# Tuning an antibody against a peanut-family cystatin

The target was a cystatin domain-containing protein from Arachis, the peanut genus, and its sequence here may cover just one domain. The site spanned part of a helix, neighboring strands and nearby loops. All structures and binding outcomes are predictions from modeled interfaces, not measurements.

Target sequence: MRREYYVFCLLFALFITATMASHKEASGGLIADGLNPIKNLNDPHVVDIAQFAVTEHNKQSAAHLKLVKINNGYTQVVSGGINYSLLLSTFGGLSSRYEAIVFENNSQNSRKLISFRPLHD

Starting antibody Fv: VH: QVQLQQSGPRLVRPSQTLSLTCAISGDSLSGSRFFVSWIRQSPSRGLEWLGRTLNNDPNWDDYAVSVKSRITVNPDTSRNQFTLQLNSVTPEDTALYYCARQDASFNKLSSVFQYWGQGTLVTVSS VL: QSALTQPASVSGSPGQSITISCTGTSSDVSRLDSISWYQQHPDKAPKVLLYEVSKRASGVSSRFSGSKSGNTASLTISGLQAEDQADYHCSSFVVNTGFVFGGGTKLTVL

Predicted starting complex, target first:
Amino acid sequence: MRREYYVFCLLFALFITATMASHKEASGGLIADGLNPIKNLNDPHVVDIAQFAVTEHNKQSAAHLKLVKINNGYTQVVSGGINYSLLLSTFGGLSSRYEAIVFENNSQNSRKLISFRPLHD
Amino acid sequence: QVQLQQSGPRLVRPSQTLSLTCAISGDSLSGSRFFVSWIRQSPSRGLEWLGRTLNNDPNWDDYAVSVKSRITVNPDTSRNQFTLQLNSVTPEDTALYYCARQDASFNKLSSVFQYWGQGTLVTVSS
Amino acid sequence: QSALTQPASVSGSPGQSITISCTGTSSDVSRLDSISWYQQHPDKAPKVLLYEVSKRASGVSSRFSGSKSGNTASLTISGLQAEDQADYHCSSFVVNTGFVFGGGTKLTVL
């Protein structure tokens, strides 16, 4: 029972990851349940979230990444806030592209880096 | 001492491709990471960054939105040369064109154009 | 219109101090953490003076200093000299855009 639950959760996480990767090439009209495309990647709030992700990753990993570009992104309303899922181009690391997931609470006074991982070409 | 030498035509006809070359000389060229940018200057627009490429990684091309559809910056690492190609030029592309170098070390990202070419005045006219 | 705004001209007498401002005019340039300053004499390529707001490039006189407050960066030239007469450009890296330059400031030494 518990092993099947973990396998289900892992498969579900893999499906979400694959869906997010394929959305960069989809025409920009369709939204998966709970994933909303970010219309303006130059929005100062979105840029702030992306910069937080890079800064926090640098602190946690003793890295020296610099944010160059936000290639794509989605928001998802979750319990207590919003998840930002961002595809980032960076410089100074082992990869040129990363996926970042940042949680921001409803009051917009707390942020947490959930995930920051390289994308392989 | 790092030096940038520019070459290319001074006159280009409308609808043609502007092609400029930047040759980089000096010590420590291999093994260093650096960007070469193209920047142009005109009385109406001042200094305008056009794009850049990284000397040892062509996947790091980055272009200004205003020229993105018409521009290519190509490294030729075997000759320590970088070329600008700007397609479908109009008289509004008339400007003084510079190449410039930015060092890009792992532990320090410089946003500084430390080394500049001498400039090439390009006129786009019939 | 440039996303970085500079005064078109400033002037000062020898020995005085002057300040040239560079203001981000949109929210995406308001950070100014990567601001750089360039000096350009007539018929010459720009030469870097300052980078990362206040760091002097190699060989640049300590008469040149930089600061920022809010969305405005400032270049200050103390002990003004005749050879300081030139154009001055600010520049910043903007995420998703690349590098932007201010419109330039012509400094006249009276």

H: and L: mark the antibody's heavy and light chains, each numbered sequentially, and unprefixed residues belong to the target. Each variant was built on and compared with the template, the best design so far.

## 1. H:W60M

H:W60M, in CDR-H2, was predicted to be neutral, so the template stayed. Methionine rested against Ser96 as tryptophan had, suggesting that this contact did not need an aromatic ring.

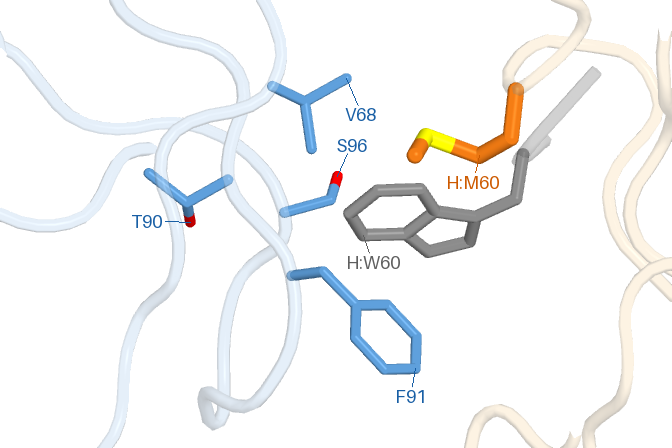
H:W60M, with the old side chain gray, the new one orange, and target residues Val68, Thr90, Phe91 and Ser96 blue. These views use one predicted model apiece and draw its polar contacts as dashes; the description keeps to bonds found in a majority of the models.

## 2. L:N96V

Predicted affinity was far lower with L:N96V, in CDR-L3. The asparagine had hydrogen-bonded to Asn42 and the backbones of Leu41 and Ile70, while its own backbone paired with that of Val68. Valine's side chain cannot form hydrogen bonds, which may be why the variant could not be placed reliably.

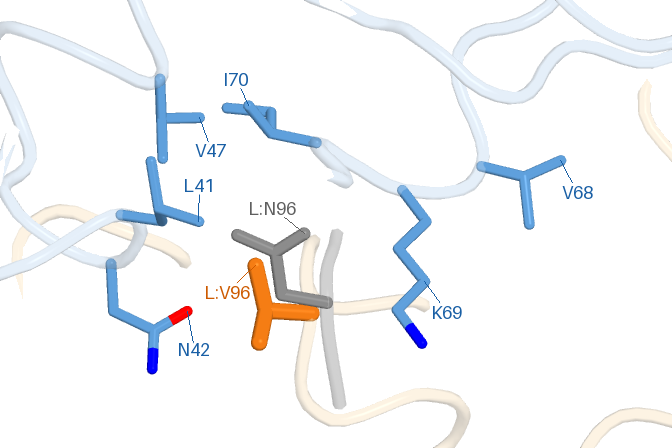
L:N96V overlaid on the template's pose, near Leu41, Asn42, Val68 and Ile70.

## 3. H:F106D

The CDR-H3 mutation H:F106D ranked far higher and became the template. Phenylalanine had leaned on Gly92, whereas aspartate made no lasting contact. Elsewhere, H:Trp60 gained a hydrogen bond to the Thr90 backbone, and H:Asn107 gained packing and a main-chain hydrogen bond with Lys66. Removing the bulky ring may have let these residues settle closer.

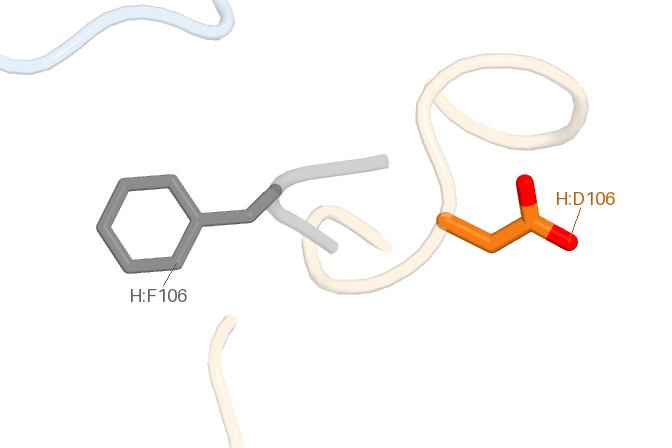
H:F106D, with the previous binder overlaid on the new pose.

## 4. H:N107D and L:N96D

Together, H:N107D in CDR-H3 and L:N96D were predicted to weaken binding greatly, and the pose was uncertain. H:Asn107 had engaged Lys66 and the His64 backbone, while L:Asn96 held its hydrogen-bond network and touched Lys69. Aspartate resembles asparagine in shape but cannot donate side-chain hydrogen bonds, a plausible problem at either position.

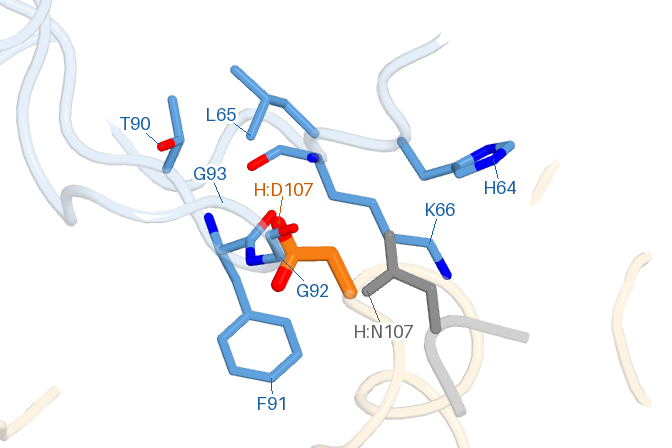
H:N107D overlaid on the template's pose, near His64, Lys66 and Phe91.

## 5. L:F93Y and L:V95I

The CDR-L3 pair L:F93Y and L:V95I ranked lower. Tyrosine kept phenylalanine's contact with Val68 and added a hydrogen bond to its backbone. Isoleucine retained valine's contact with Leu67 but lost Val47, and H:Asn107 lost its main-chain bond to Lys66. The losses may have outweighed the new bond, though neither mutation was tested alone.

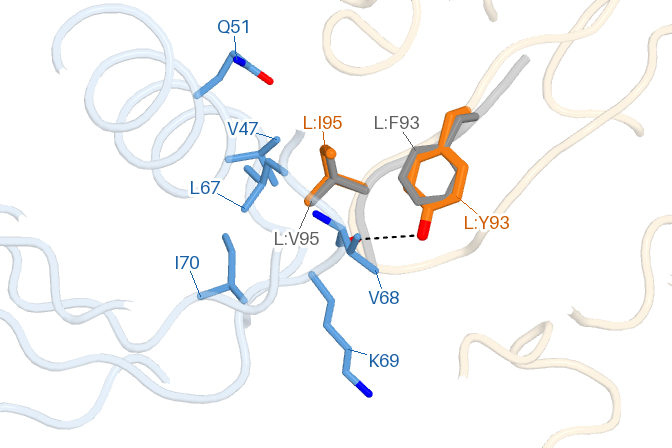
L:F93Y and L:V95I beside Val47, Leu67 and Val68.

## 6. H:N107Y and L:F93I

The variant carrying H:N107Y and L:F93I was expected to be a much weaker binder. No dependable pose emerged. A large ring might crowd the asparagine's place by His64 and Lys66, or isoleucine might cover Val68 less well than phenylalanine did.

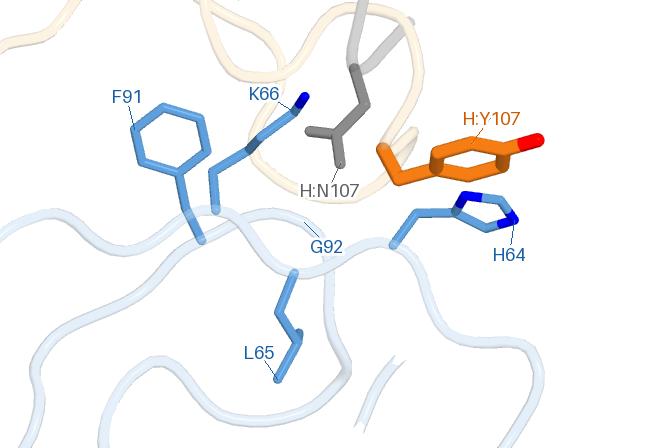
H:N107Y near His64, Lys66 and Phe91.

## 7. H:W60I

H:W60I was predicted to be deleterious. In this template, tryptophan lay against Val68 and Phe91 and bonded to the Thr90 backbone, while the shorter, branched isoleucine held no steady contact. Methionine had been tolerated before tryptophan made those contacts, so the difference could reflect either the template or side-chain shape.

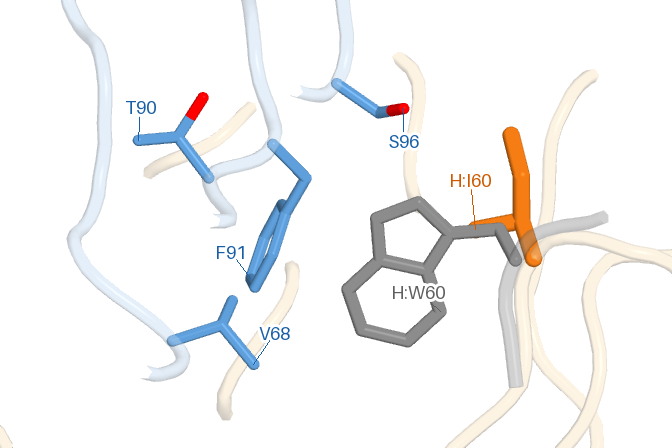
H:W60I with Val68, Thr90, Phe91 and Ser96.

## 8. L:S30F

With L:S30F in CDR-L1, the design ranked far lower. Serine had made no persistent target contact, and the variant had no reliable pose, so contacts do not explain the result. The loop may simply lack room for a ring here.

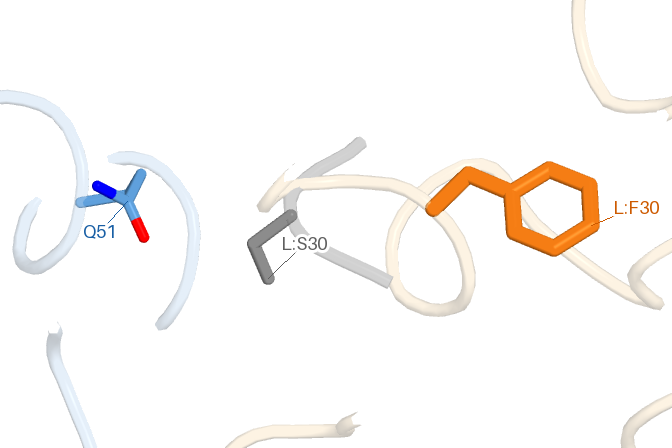
L:S30F overlaid on the template's pose, near Gln51.

## 9. L:E52D and L:V95A

Combining L:E52D in CDR-L2 with L:V95A left predicted affinity much lower and the pose unresolved. L:Glu52 had only grazed Lys66, whereas L:Val95 had nestled against Val47 and Leu67. Both mutations shortened a side chain, and this variant alone could not separate their effects.

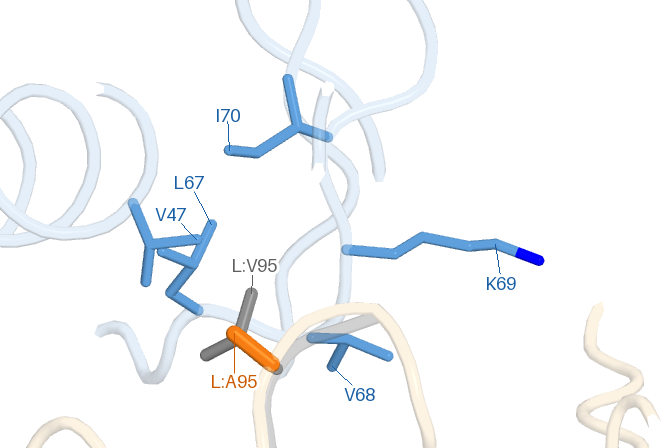
L:V95A overlaid on the template's pose, near Val47 and Leu67.

## 10. L:E52D

On its own, L:E52D ranked about level with the template and was not kept. The glancing contact with Lys66 disappeared, as did the bond from H:Asn107 to the His64 backbone, at little apparent cost. This pointed to L:V95A, alone or in combination, as the previous variant's problem: alanine is probably too small for that hydrophobic patch.

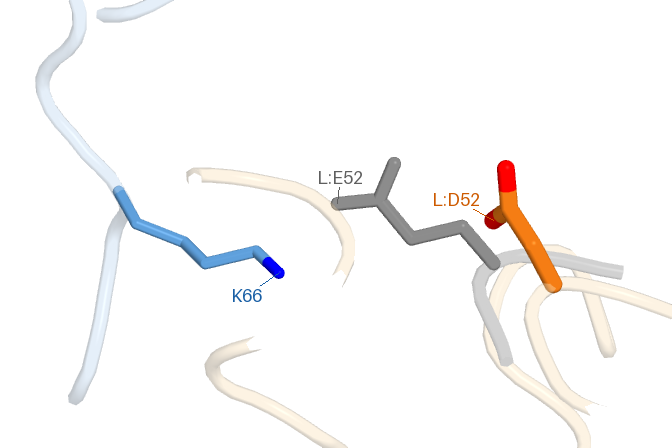
L:E52D beside Lys66.

## 11. H:N107E and L:S27D

H:N107E, paired with L:S27D in CDR-L1, was predicted to strengthen binding, and both entered the template. Glutamate kept the Lys66 contacts and hydrogen-bonded to His64 itself, where asparagine had reached its backbone. L:Asp27 brushed Pro44, while serine had lacked a steady contact in the preceding template. A longer, acidic side chain plausibly suits histidine and lysine, but either mutation could have supplied the gain.

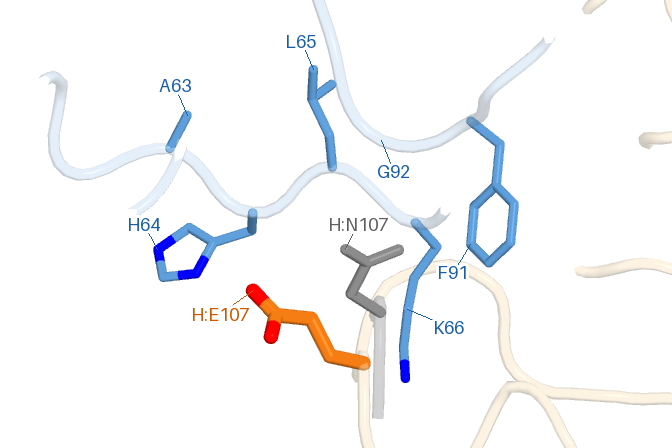
H:N107E with His64, Lys66 and Phe91.

## 12. L:D27F

Predicted affinity was higher with L:D27F, which was carried forward. Aspartate's faint touch on Pro44 vanished and phenylalanine found no stable partner on the target, leaving the improvement unexplained by contacts.

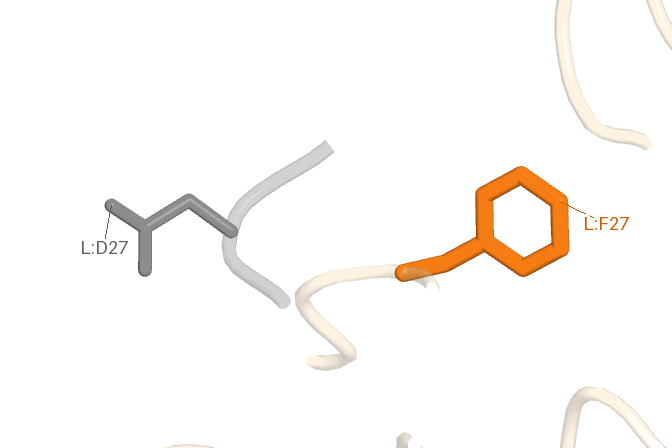
L:D27F, with the previous binder overlaid on the new pose.

## 13. L:R31G

L:R31G, in CDR-L1, was expected to give a weaker binder. Arginine had formed a salt bridge with Asp48 on the helix, and glycine offered no replacement. Losing that charge pair was the likely cause, perhaps along with added loop flexibility.

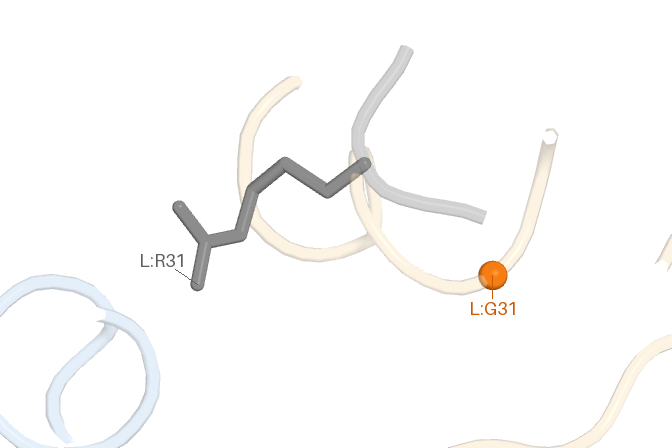
L:R31G, with the template overlaid on the new pose.

## 14. H:A104N

The CDR-H3 mutation H:A104N was predicted to be strongly deleterious. Alanine had scarcely reached Phe91. Asparagine pressed against it, but H:Trp60 lost both its Phe91 contact and its bond to the Thr90 backbone. The larger side chain seems to have gained its contact at tryptophan's expense.

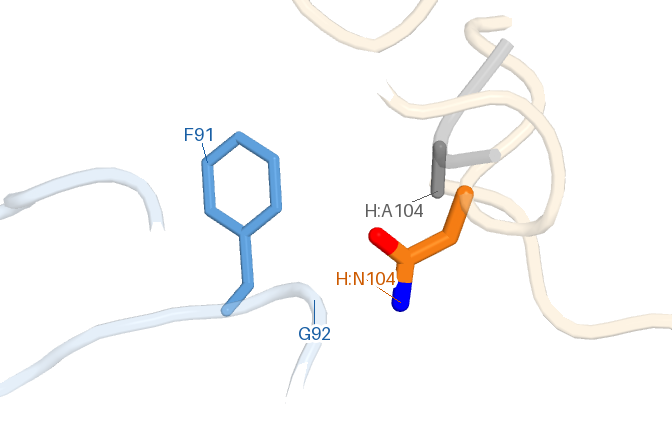
H:A104N beside Phe91 and Gly92.

## 15. L:N96I

L:N96I ranked far lower, and its placement on the target was uncertain. Like valine, isoleucine is branched and nonpolar, so it presumably could not replace asparagine's hydrogen bonds to Leu41, Asn42 and Ile70.

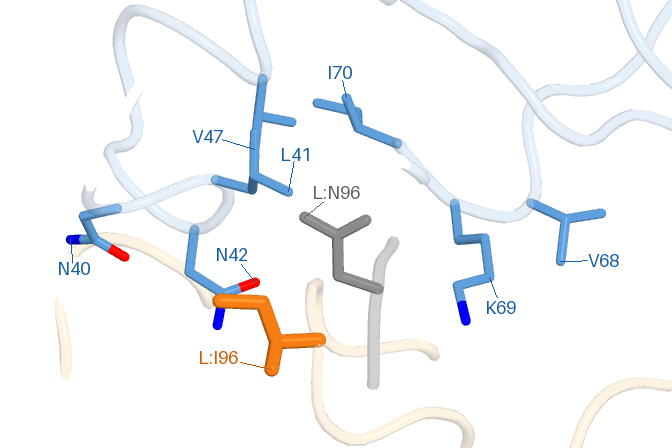
L:N96I overlaid on the template's pose, near Leu41, Asn42 and Ile70.

## 16. L:N96R

L:N96R was predicted to weaken binding sharply, again without a trustworthy pose. Arginine can donate hydrogen bonds, but it is probably too long to reproduce asparagine's network, and it would bring positive charge near Lys69.

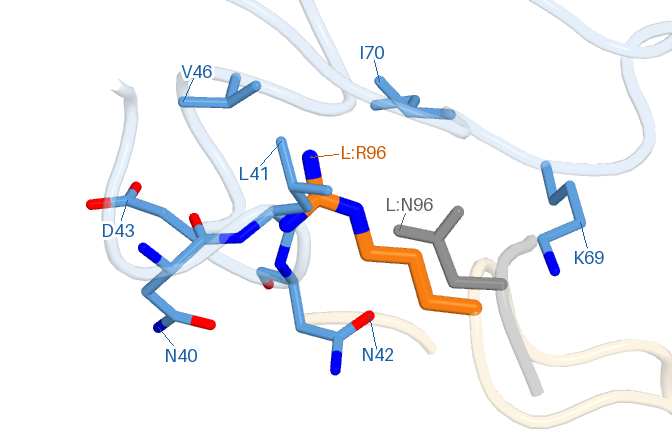
L:N96R overlaid on the template's pose, near Leu41, Asn42, Lys69 and Ile70.

## The final design

Variant 12 was the best overall and ranked far higher than the start, from which it differed by H:F106D, H:N107E and L:S27F.

Final sequence: VH: QVQLQQSGPRLVRPSQTLSLTCAISGDSLSGSRFFVSWIRQSPSRGLEWLGRTLNNDPNWDDYAVSVKSRITVNPDTSRNQFTLQLNSVTPEDTALYYCARQDASDEKLSSVFQYWGQGTLVTVSS VL: QSALTQPASVSGSPGQSITISCTGTSFDVSRLDSISWYQQHPDKAPKVLLYEVSKRASGVSSRFSGSKSGNTASLTISGLQAEDQADYHCSSFVVNTGFVFGGGTKLTVL

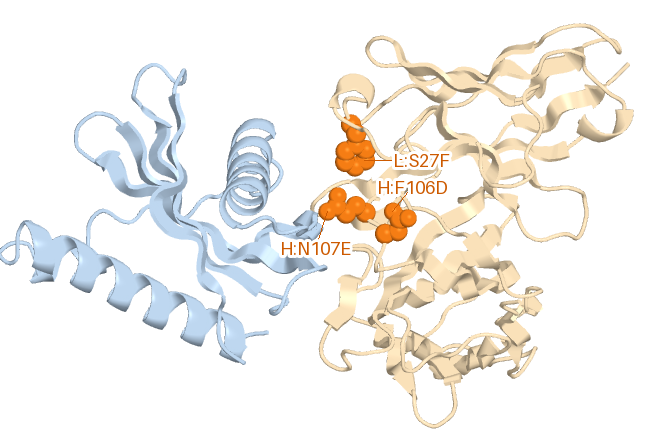
The final complex, with the target pale blue, the binder pale orange and side chains that differ from the start as orange spheres.

## What this target wants

On the light chain, the predictions favor a compact amide at L:96, where asparagine bonded to Asn42 and the target's backbone. Every variant replacing it ranked far lower. Around it, they favor valine at L:95 against Val47 and Leu67, and a positive side chain at L:31 opposite Asp48. L:Phe93 covered Val68, although its replacements were tested only in pairs.

On the heavy chain, they favor tryptophan at H:60 against Thr90 and Phe91, a small residue at H:104, and aspartate over phenylalanine at H:106. Glutamate at H:107 appears to suit His64 and Lys66, though its effect was never isolated.

Positions without steady contacts mattered too: phenylalanine was favored at L:27 and strongly disfavored at L:30. The models argue against adding bulk at L:30 or H:104, shrinking L:Val95, removing the Asp48 salt bridge, or gaining a new contact at the cost of established ones.